A nanobody against a DUF5619 domain, one variant at a time

The surface this nanobody covers is a helix, a neighbouring strand and the loop leading out of that strand. They belong to the target, a DUF5619 domain-containing protein from a Deltaproteobacteria bacterium. Every structure and outcome here is a model's prediction, and none has been checked by experiment.

Target sequence: MLVNSSCKALEKRHLKNPISVQFNESPLDFEKAKGLAMDIAKKRSEDPMLLAWYDKKAARFSPSVECCDQEKPSWLVYAESRGADIIVEINDLEYVFAFCGSTM

Starting nanobody: QVQLVESGGGSVQAGGSLRLSCAASGTISNIMIMGWFRQAPGKEREGVAALYTISGTTYYADSVKGRFTVSLDNAKNTVYLQMNSLKPEDTALYYCAAGKLVPLPGGGYELYPYWGQGTQVTVSA

This is the structural model for those sequences.
């Protein structure tokens, strides 16, 4: 069911302390972006868990959750509610990956 | 500064094998990806194989899948490309590349590319 709410398209200001990365050397697809983001997360946490992601060019994201009265995308709200603390953003929001991991 | 030195190129008959090596030195912390590109005369440089250094995940161009294998020896900071079942169309100058995560002024990072000088691979029919 579509809900008429305050859900919004992703903007940079929605991301909390993201690790922002520019990667311009070769064509980047979702799987390459995910692999890069996972390795960046592994530098911050031994076993990070991917909670949510966004692929701008494909207009796809995960998880698919219903919008609620939030100022941010529903997949990001979901990730934050599940403890996401590692956010990797690649090529100016072309890809975003939200992980939960331990600090150390 | 990262220096990359390739070796192992040469001439081989179709169906043969070669193993390329690329030793990395210098400030090699935060190298996130290592891999191989190639360029044949008159063609654009293309990616051949890549390896993410922490997870070990690998990627291959469709044209080399099943024939080429990329691997990393962390103790020697050396990436390898094992090339089997070589074909004349594999003839090219092969470059080692490394992507290093480098901070930008004002925040964020760039995955900055370092390149070797290349090693020639020639496959005769």
């Amino acid at each position: 069911m579509l809900v008429n709410s305050s859900c919004k398209a992703l903007e940079k200001r929605h991301l909390k302390n993201p690790i922002s990365v520019q990667f311009n050397e070769s064509p980047l697809d979702f799987e390459k972006a995910k692999g890069l983001a996972m390795d960046i997360a592994k530098k911050r946490s031994e076993d990070p868990m991917l909670l949510a992601w966004y692929d701008k060019k494909a207009a796809r994201f995960s998880p698919s959750v219903e919008c609620c009265d939030q100022e941010k995308p529903s997949w990001l709200v979901y990730a934050e509610s599940r403890g996401a603390d590692i956010i990797v953003e690649i090529n100016d929001l072309e890809y975003v990956f939200a992980f939960c991991g331990s600090t150390m | 500064q990262v220096q990359l030195v390739e070796s192992g190129g040469g001439s081989v008959q179709a169906g043969g094998s070669l193993r390329l090596s690329c030793a990395a030195s210098g400030t090699i912390s935060n190298i996130m990806i290592m891999g191989w590109f190639r360029q044949a005369p008159g063609k654009e440089r293309e990616g051949v194989a890549a390896l993410y250094t922490i997870s070990g995940t690998t990627y291959y161009a469709d044209s080399v899948k099943g024939r080429f294998t990329v691997s990393l020896d962390n103790a020697k900071n050396t990436v390898y490309l094992q090339m089997n079942s070589l074909k004349p169309e594999d003839t090219a100058l092969y470059y080692c590349a490394a992507g290093k995560l480098v901070p930008l002024p004002g925040g964020g990072y760039e995955l900055y590319p370092y390149w070797g000088q290349g090693t020639q691979v020639t496959v005769s029919a």

Residues are numbered sequentially along each chain, not by an antibody scheme. All swaps are in the binder's three recognition loops, CDR1 to CDR3. Each variant is built from and compared with the reference, the best design so far, and its swaps carry forward only if it becomes the new reference.

What does glycine in place of Tyr109 do? Predicted binding is greatly reduced, and the model cannot place the binder reliably. In the reference, this CDR3 tyrosine rests against target Ile19 while its backbone hydrogen-bonds to the backbone of target Ser20 and Gln22. Glycine can make such bonds too, but its flexibility may unsettle the pairing.

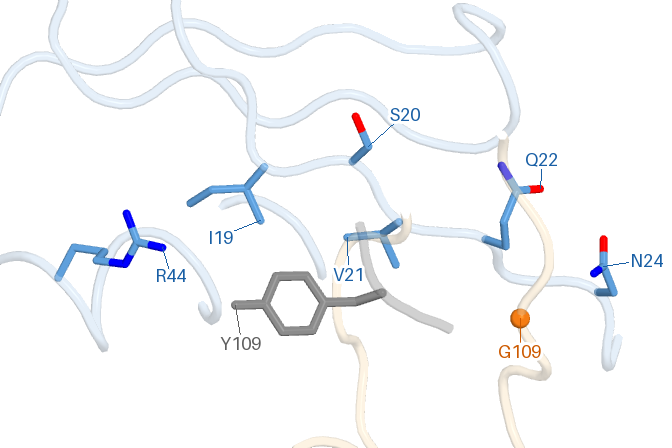
Glycine in place of Tyr109, overlaid on the reference pose near target Ile19, Ser20 and Gln22, with the old side chain gray, the new residue orange and the target blue. Only one of the repeated predictions is pictured each time, with dashes for its possible hydrogen bonds; a bond that most other predictions lack is treated as absent in the text.

How does the binder fare with phenylalanine in place of Leu104 and serine in place of Gly108? The pair is predicted to weaken binding sharply, leaving no dependable pose. These CDR3 residues only graze target Gln22 and Ser20, respectively, so contacts explain little. The loop's shape may depend on the glycine.

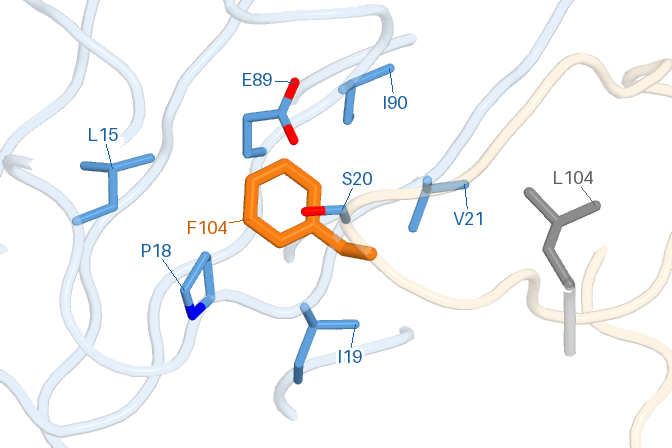
Phenylalanine in place of Leu104, overlaid on the reference pose near target Ile19, Ser20 and Val21.

What about phenylalanine in place of Tyr52 and aspartate in place of Ile54, both in CDR2? Predicted binding is much reduced, and the placement becomes uncertain. On the target helix, Tyr52 hydrogen-bonds to the Lys32 backbone and covers Gly35 and Leu36. Binder Ile54 lies against target Asp39, Lys42 and Lys43, bonding to Asp39 through its backbone. Phenylalanine lacks the bonding hydroxyl and aspartate could repel target Asp39, so either may contribute.

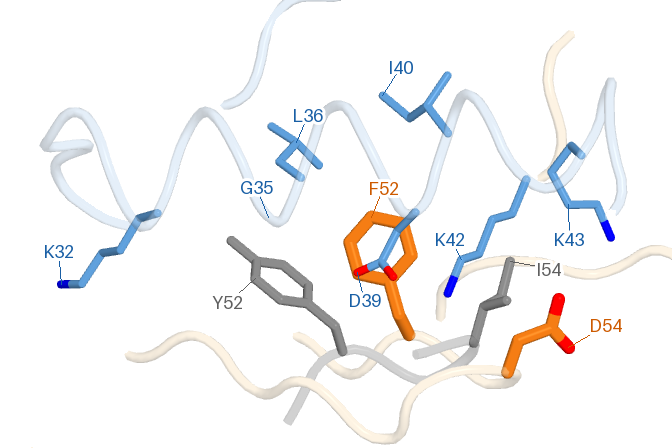
Phenylalanine in place of Tyr52 and aspartate in place of Ile54, beside target Lys32, Leu36 and Asp39.

Suppose phenylalanine in place of Tyr52 comes with tyrosine in place of Leu104? Binding is predicted to weaken greatly, with no trustworthy arrangement of the chains. The hydroxyl that bonds to target Lys32 is removed and a bulky ring enters CDR3, but their effects cannot be separated.

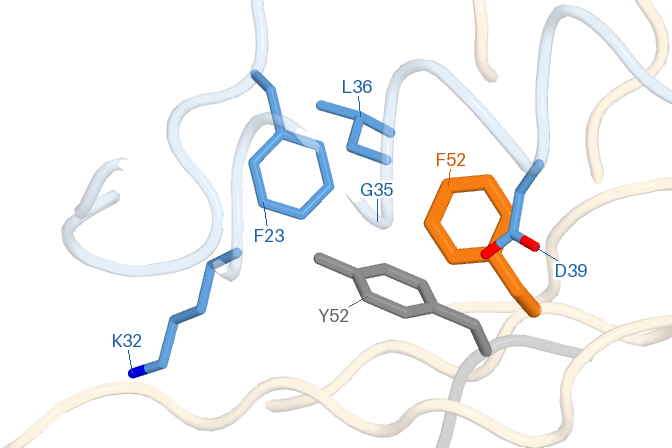
Phenylalanine in place of Tyr52, near target Lys32, Gly35 and Leu36.

What follows from threonine in place of Tyr52, alanine in place of Ile54 and tyrosine in place of Leu104? Predicted binding is heavily reduced, and no clear pose emerges. The smaller CDR2 side chains would cover less of the target helix, a plausible cost, though the CDR3 swap may share responsibility.

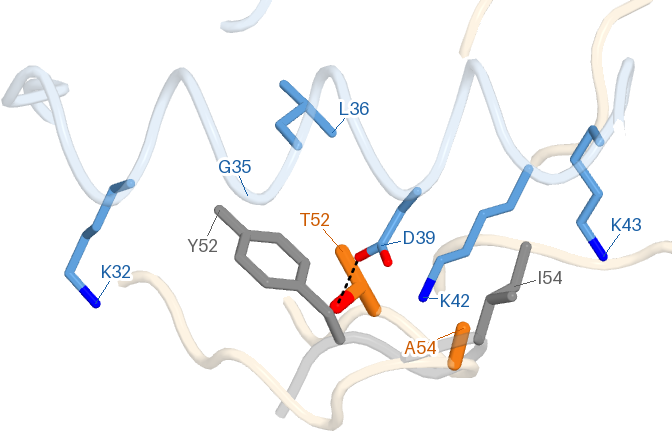
Threonine in place of Tyr52 and alanine in place of Ile54, facing target Gly35, Leu36 and Asp39.

How do arginine in place of Thr57 and isoleucine in place of Pro113 perform? Predicted binding is improved, and this variant becomes the reference. In CDR2, where threonine has no lasting contact, arginine forms a salt bridge with target Glu31, despite the like charge of target Lys34 nearby. In CDR3, isoleucine keeps proline's contact with target Glu25 and adds Phe23, while binder Trp115 leaves Glu25. Either swap could supply the gain.

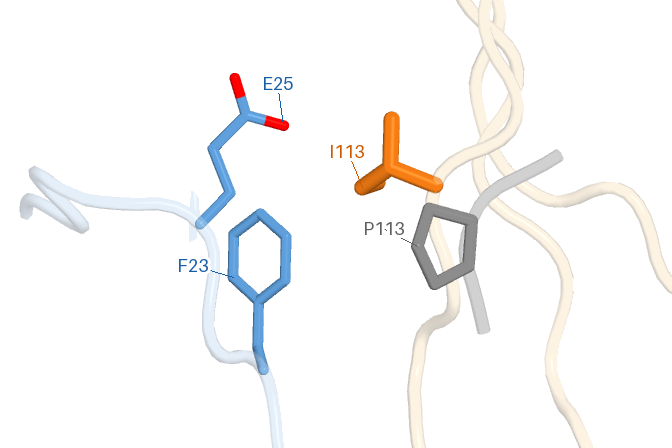
Isoleucine in place of Pro113, beside target Phe23 and Glu25.

What is the effect of methionine in place of Ile54? It is predicted to weaken binding. Methionine keeps the same contacts with target Asp39, Lys42 and Lys43, and binder Thr53 even gains a backbone bond to Asp39. The contacts do not explain the loss; perhaps the stiffer, branched isoleucine fits better.

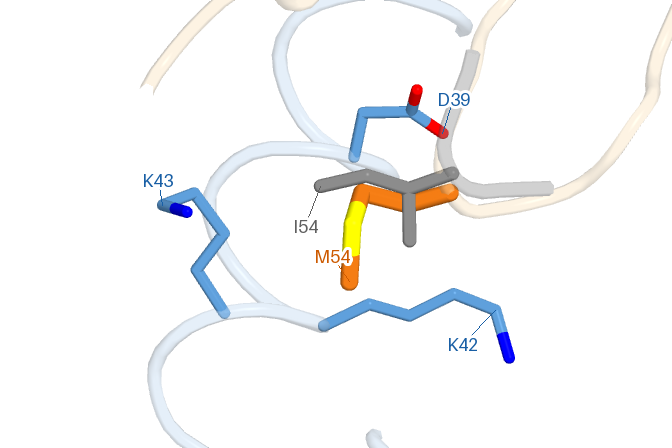
Methionine in place of Ile54, against target Asp39, Lys42 and Lys43.

And histidine in place of Leu104? Predicted binding is reduced. Leucine's faint touch on target Gln22 disappears, which seems too little to account for the result. A polar ring may suit this part of CDR3 less well.

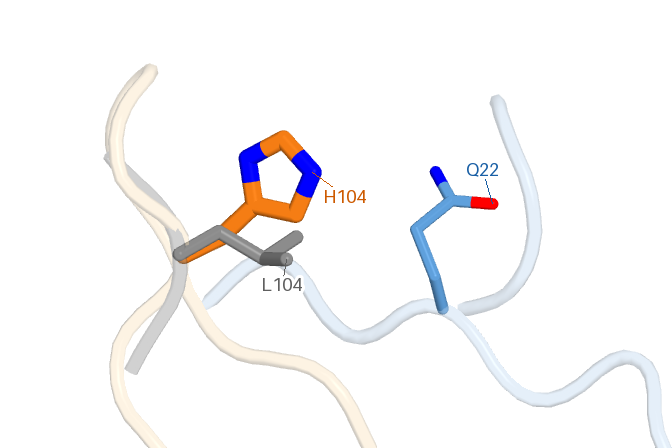
Histidine in place of Leu104, near target Gln22.

What happens with histidine in place of Tyr52, arginine in place of Ser55 and histidine in place of Leu104? Predicted binding is greatly reduced, and the binder's position is unresolved. Tyr52's ring is replaced on the target helix, and the Ser55 hydroxyl that bonds to target Asp39 is gone. Histidine at 104 costs less alone, so the CDR2 swaps probably add to the loss.

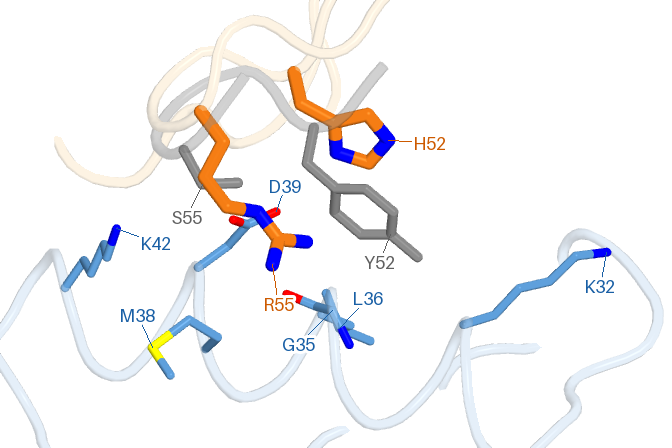
Histidine in place of Tyr52 and arginine in place of Ser55, near target Leu36, Asp39 and Lys42.

Where do valine in place of Leu104 and lysine in place of Ile113 lead? Predicted binding is essentially unchanged, and the reference stands. Valine makes no lasting target contact. Lysine trades isoleucine's packing against target Phe23 and Glu25 for a salt bridge with Glu25, while binder Ile33 picks up Phe23. Gains and losses may cancel.

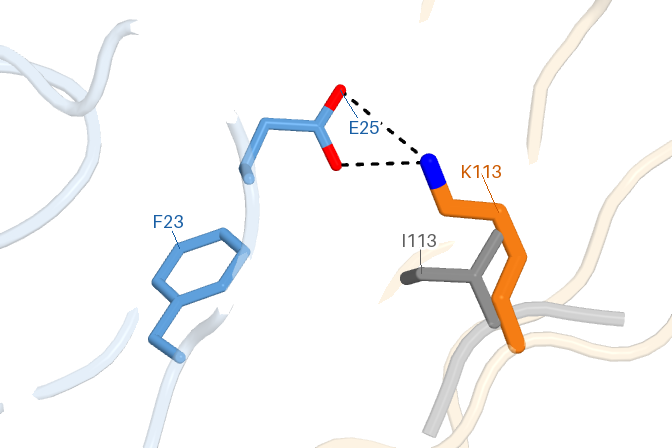
Lysine in place of Ile113, beside target Phe23 and Glu25.

What does asparagine in place of Tyr59 do to CDR2? This swap is predicted to weaken binding. Tyrosine leans on target Glu31 and hydrogen-bonds to its backbone, whereas the shorter asparagine makes no persistent contact. Binder Arg57 also loses its salt bridge to Glu31, suggesting that the ring helps organise this corner.

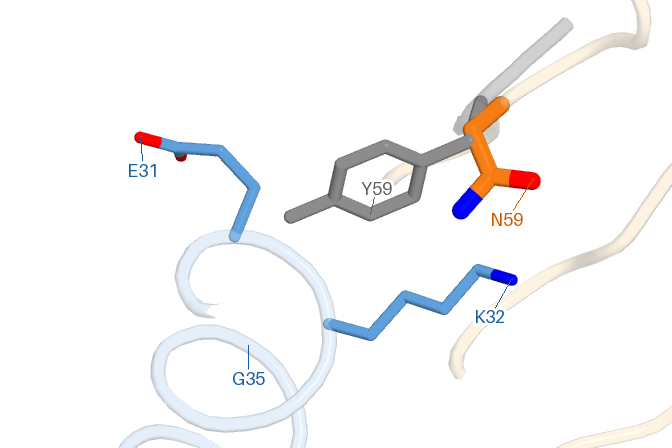
Asparagine in place of Tyr59, near target Glu31 and Lys32.

How about leucine in place of Tyr59, valine in place of Leu101 and serine in place of Tyr109? Predicted binding is sharply reduced, with no credible pose. In the reference these residues meet target Glu31, Val21 with Ile40, and Ile19, respectively. Shrinking them all probably loosens the hold on helix and strand together, though no single swap can be blamed.

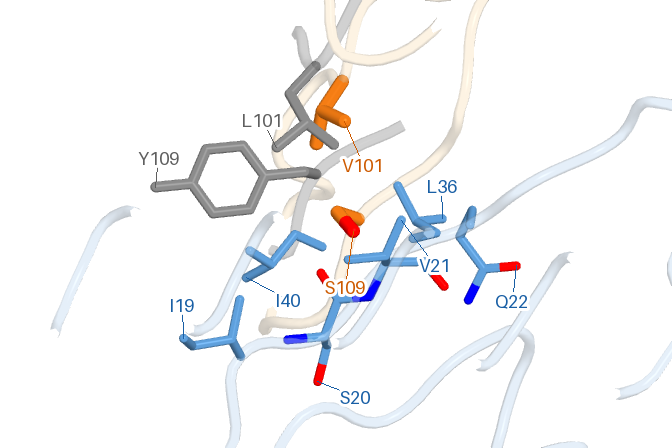
Serine in place of Tyr109 and valine in place of Leu101, overlaid on the reference pose near target Ile19, Val21 and Ile40.

What comes of leucine in place of Ser55, phenylalanine in place of Gly99 and lysine in place of Glu110? Together they are predicted to strengthen binding, and the variant becomes the reference. Leucine gives up serine's side-chain bond to target Asp39, keeps the backbone bond, and reaches target Met38 and Lys42. Binder Thr53 gains a backbone bond to Asp39 too. In CDR3, phenylalanine meets target Phe23 where glycine had no regular partner, and lysine settles against target Gln22, which glutamate only brushed. The added packing is a plausible cause.

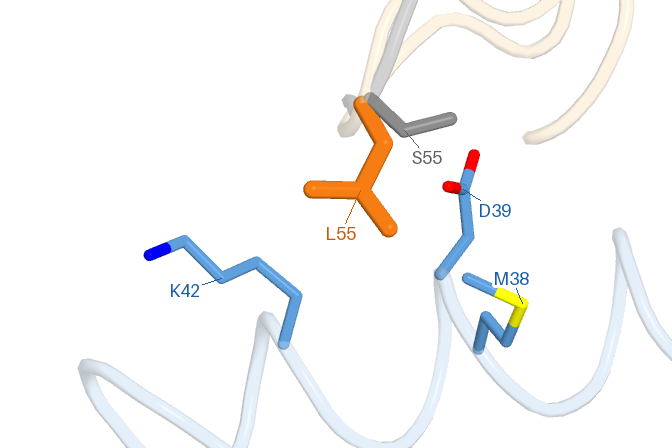
Leucine in place of Ser55, beside target Met38, Asp39 and Lys42.

What results from phenylalanine in place of Tyr52 with asparagine in place of Tyr109? Predicted binding is about the same, so neither is kept. Phenylalanine loses the hydrogen bond to target Lys32 but lies along Lys32, Gly35 and Leu36. Asparagine loses target Ile19, preserves the backbone pairing with Ser20 and Gln22, and adds a side-chain bond to the Ser20 backbone. In this setting, neither the hydroxyl at 52 nor the ring at 109 seems essential.

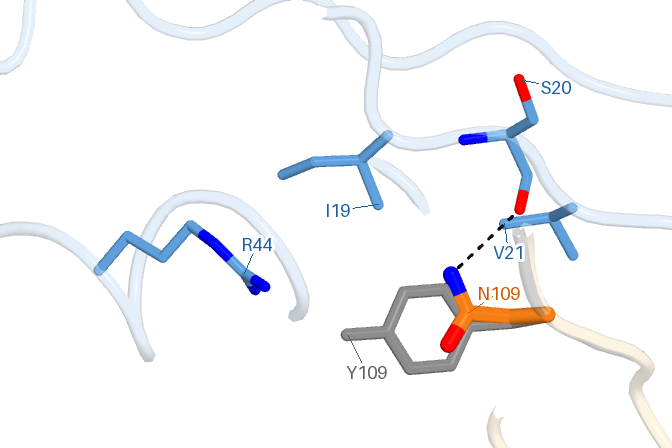
Asparagine in place of Tyr109, alongside target Ile19, Ser20 and Val21.

What does serine in place of Leu55, the starting residue, reveal? Predicted binding is practically unchanged, and leucine stays. Serine recovers its side-chain bond to target Asp39, while the packing against target Met38 and Lys42 and the bond from binder Thr53 are lost. The earlier gain therefore probably comes from Phe99, Lys110 or both.

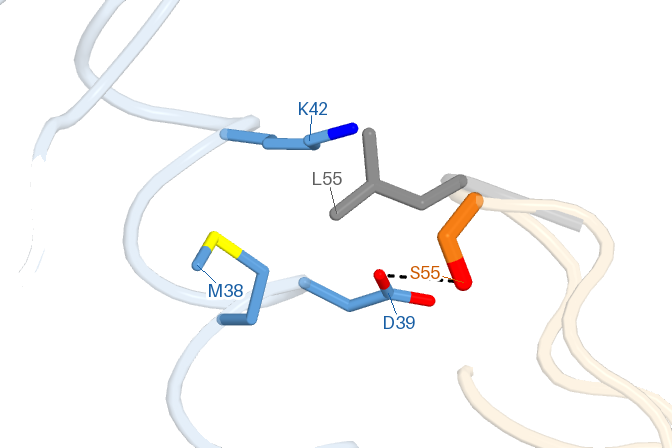
Serine in place of Leu55, near target Met38, Asp39 and Lys42.

What about glutamate in place of Leu111? Binding is predicted to weaken drastically, and the model settles on no reliable complex. This CDR3 leucine pairs its backbone with target Gln22 and nestles against target Phe23 and Leu36. Burying a charge among those hydrophobic side chains is likely to be costly.

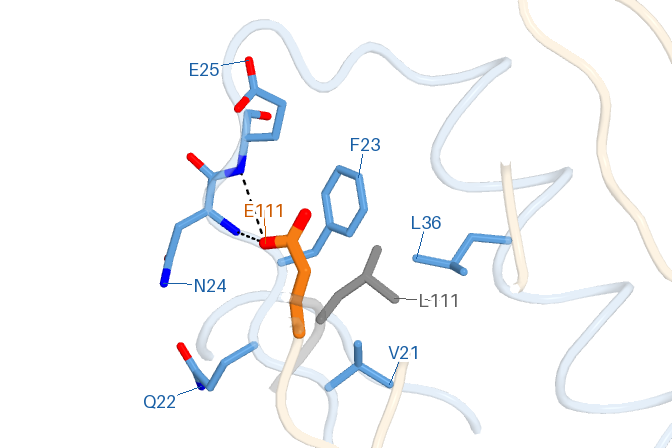
Glutamate in place of Leu111, near target Gln22, Phe23 and Leu36.

How do lysine in place of Leu55, tyrosine in place of Gly108 and asparagine in place of Tyr112 work out? Predicted binding is greatly reduced, and the pose is left in doubt. Lysine could repel target Lys42, which leucine touches. The two CDR3 residues only skim target Ser20 and Glu25, so they may matter more for loop shape. The causes remain entangled.

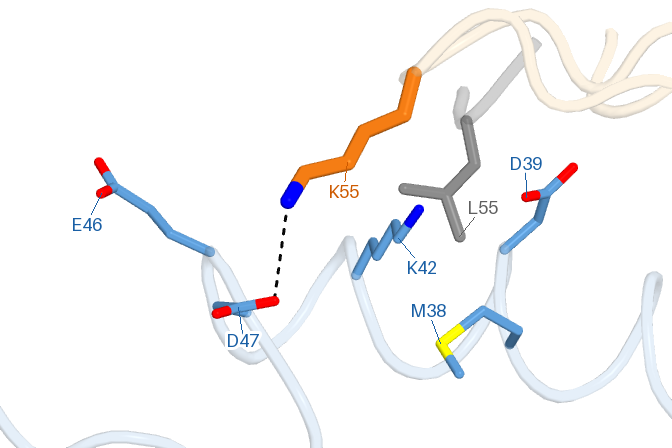
Lysine in place of Leu55, near target Met38, Asp39 and Lys42.

What does proline in place of Ile113, as in the starting nanobody, do? Predicted binding is improved, making this the reference. Proline still touches target Glu25 but gives up isoleucine's backbone bond to it and the contact with target Phe23. Binder Ile33, Tyr59 and Phe99 gain target Phe23, Lys32 and Glu25, respectively, while binder Met32, Thr53 and Leu101 lose target Leu36, Asp39 and Ile40. These mixed changes do not settle the cause, although proline may stiffen CDR3 usefully. The result hints that Arg57 supplied the gain it shared with Ile113, but the background has since changed.

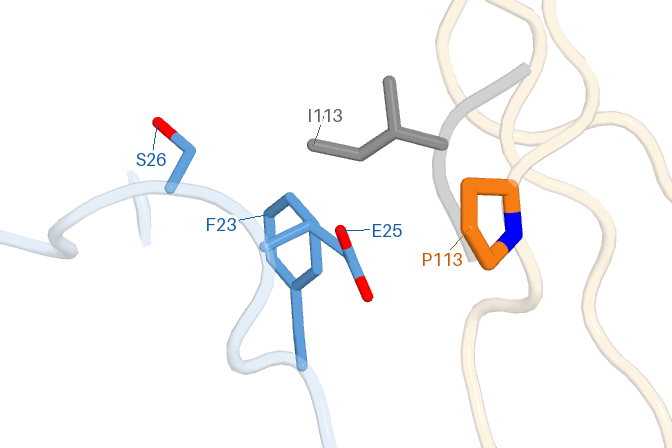
Proline in place of Ile113, beside target Phe23 and Glu25.

What happens with phenylalanine in place of Tyr52 and threonine in place of Leu55? The pair is predicted to weaken binding. Phenylalanine keeps tyrosine's packing on the target helix and adds Asp39. Threonine loses target Met38, retains Lys42 and bonds its hydroxyl to Asp39, where binder Thr53 also regains its bond. With so much preserved, the contacts offer no clear explanation.

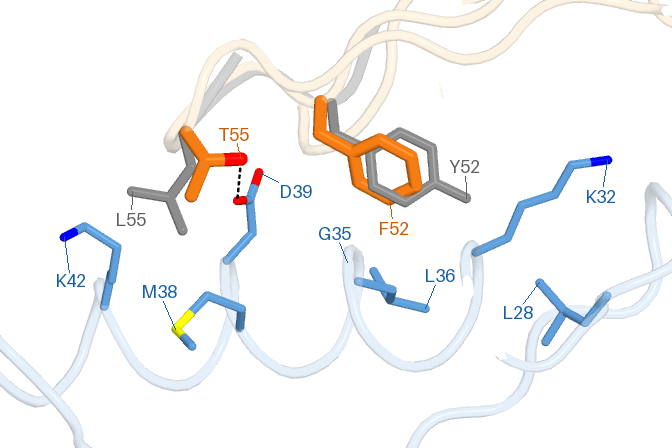
Phenylalanine in place of Tyr52 and threonine in place of Leu55, along target Lys32, Leu36, Met38 and Asp39.

The best design overall is the reference with Pro113 restored. It differs from the start by Leu55, Arg57, Phe99 and Lys110, its modelled interface is confident, and its predicted binding is greatly improved.

Final nanobody: QVQLVESGGGSVQAGGSLRLSCAASGTISNIMIMGWFRQAPGKEREGVAALYTILGRTYYADSVKGRFTVSLDNAKNTVYLQMNSLKPEDTALYYCAAFKLVPLPGGGYKLYPYWGQGTQVTVSA

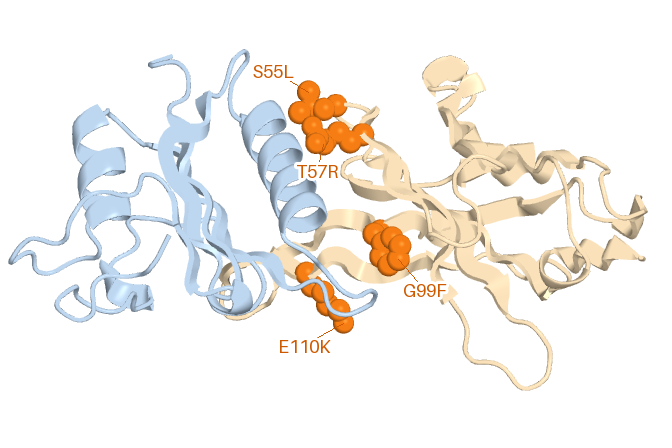
The final complex, with the target pale blue, the binder pale orange and side chains that differ from the start as orange spheres.

Along the target strand, the predictions favor backbone pairing through binder positions 109 and 111, with tyrosine or possibly asparagine at 109. Around target Val21, Phe23 and Leu36 they favor hydrophobic side chains: binder Leu111 most clearly, supported by Leu101 and probably Phe99, with proline at 113 beside target Glu25.

On the target helix, they favor an aromatic ring at binder position 52, preferably tyrosine, isoleucine at 54, leucine or serine at 55 and tyrosine at 59. Binder Asn30 and Met32 also hold the helix but are never varied. Arg57 and Lys110 may help, though neither is tested alone or has a firm contact in the final model. The predictions argue against glycine at 109, a negative charge at 111, methionine at 54 and asparagine at 59. Rings at 104 and replacements for Gly108 also look risky, although most of that evidence comes from combined swaps.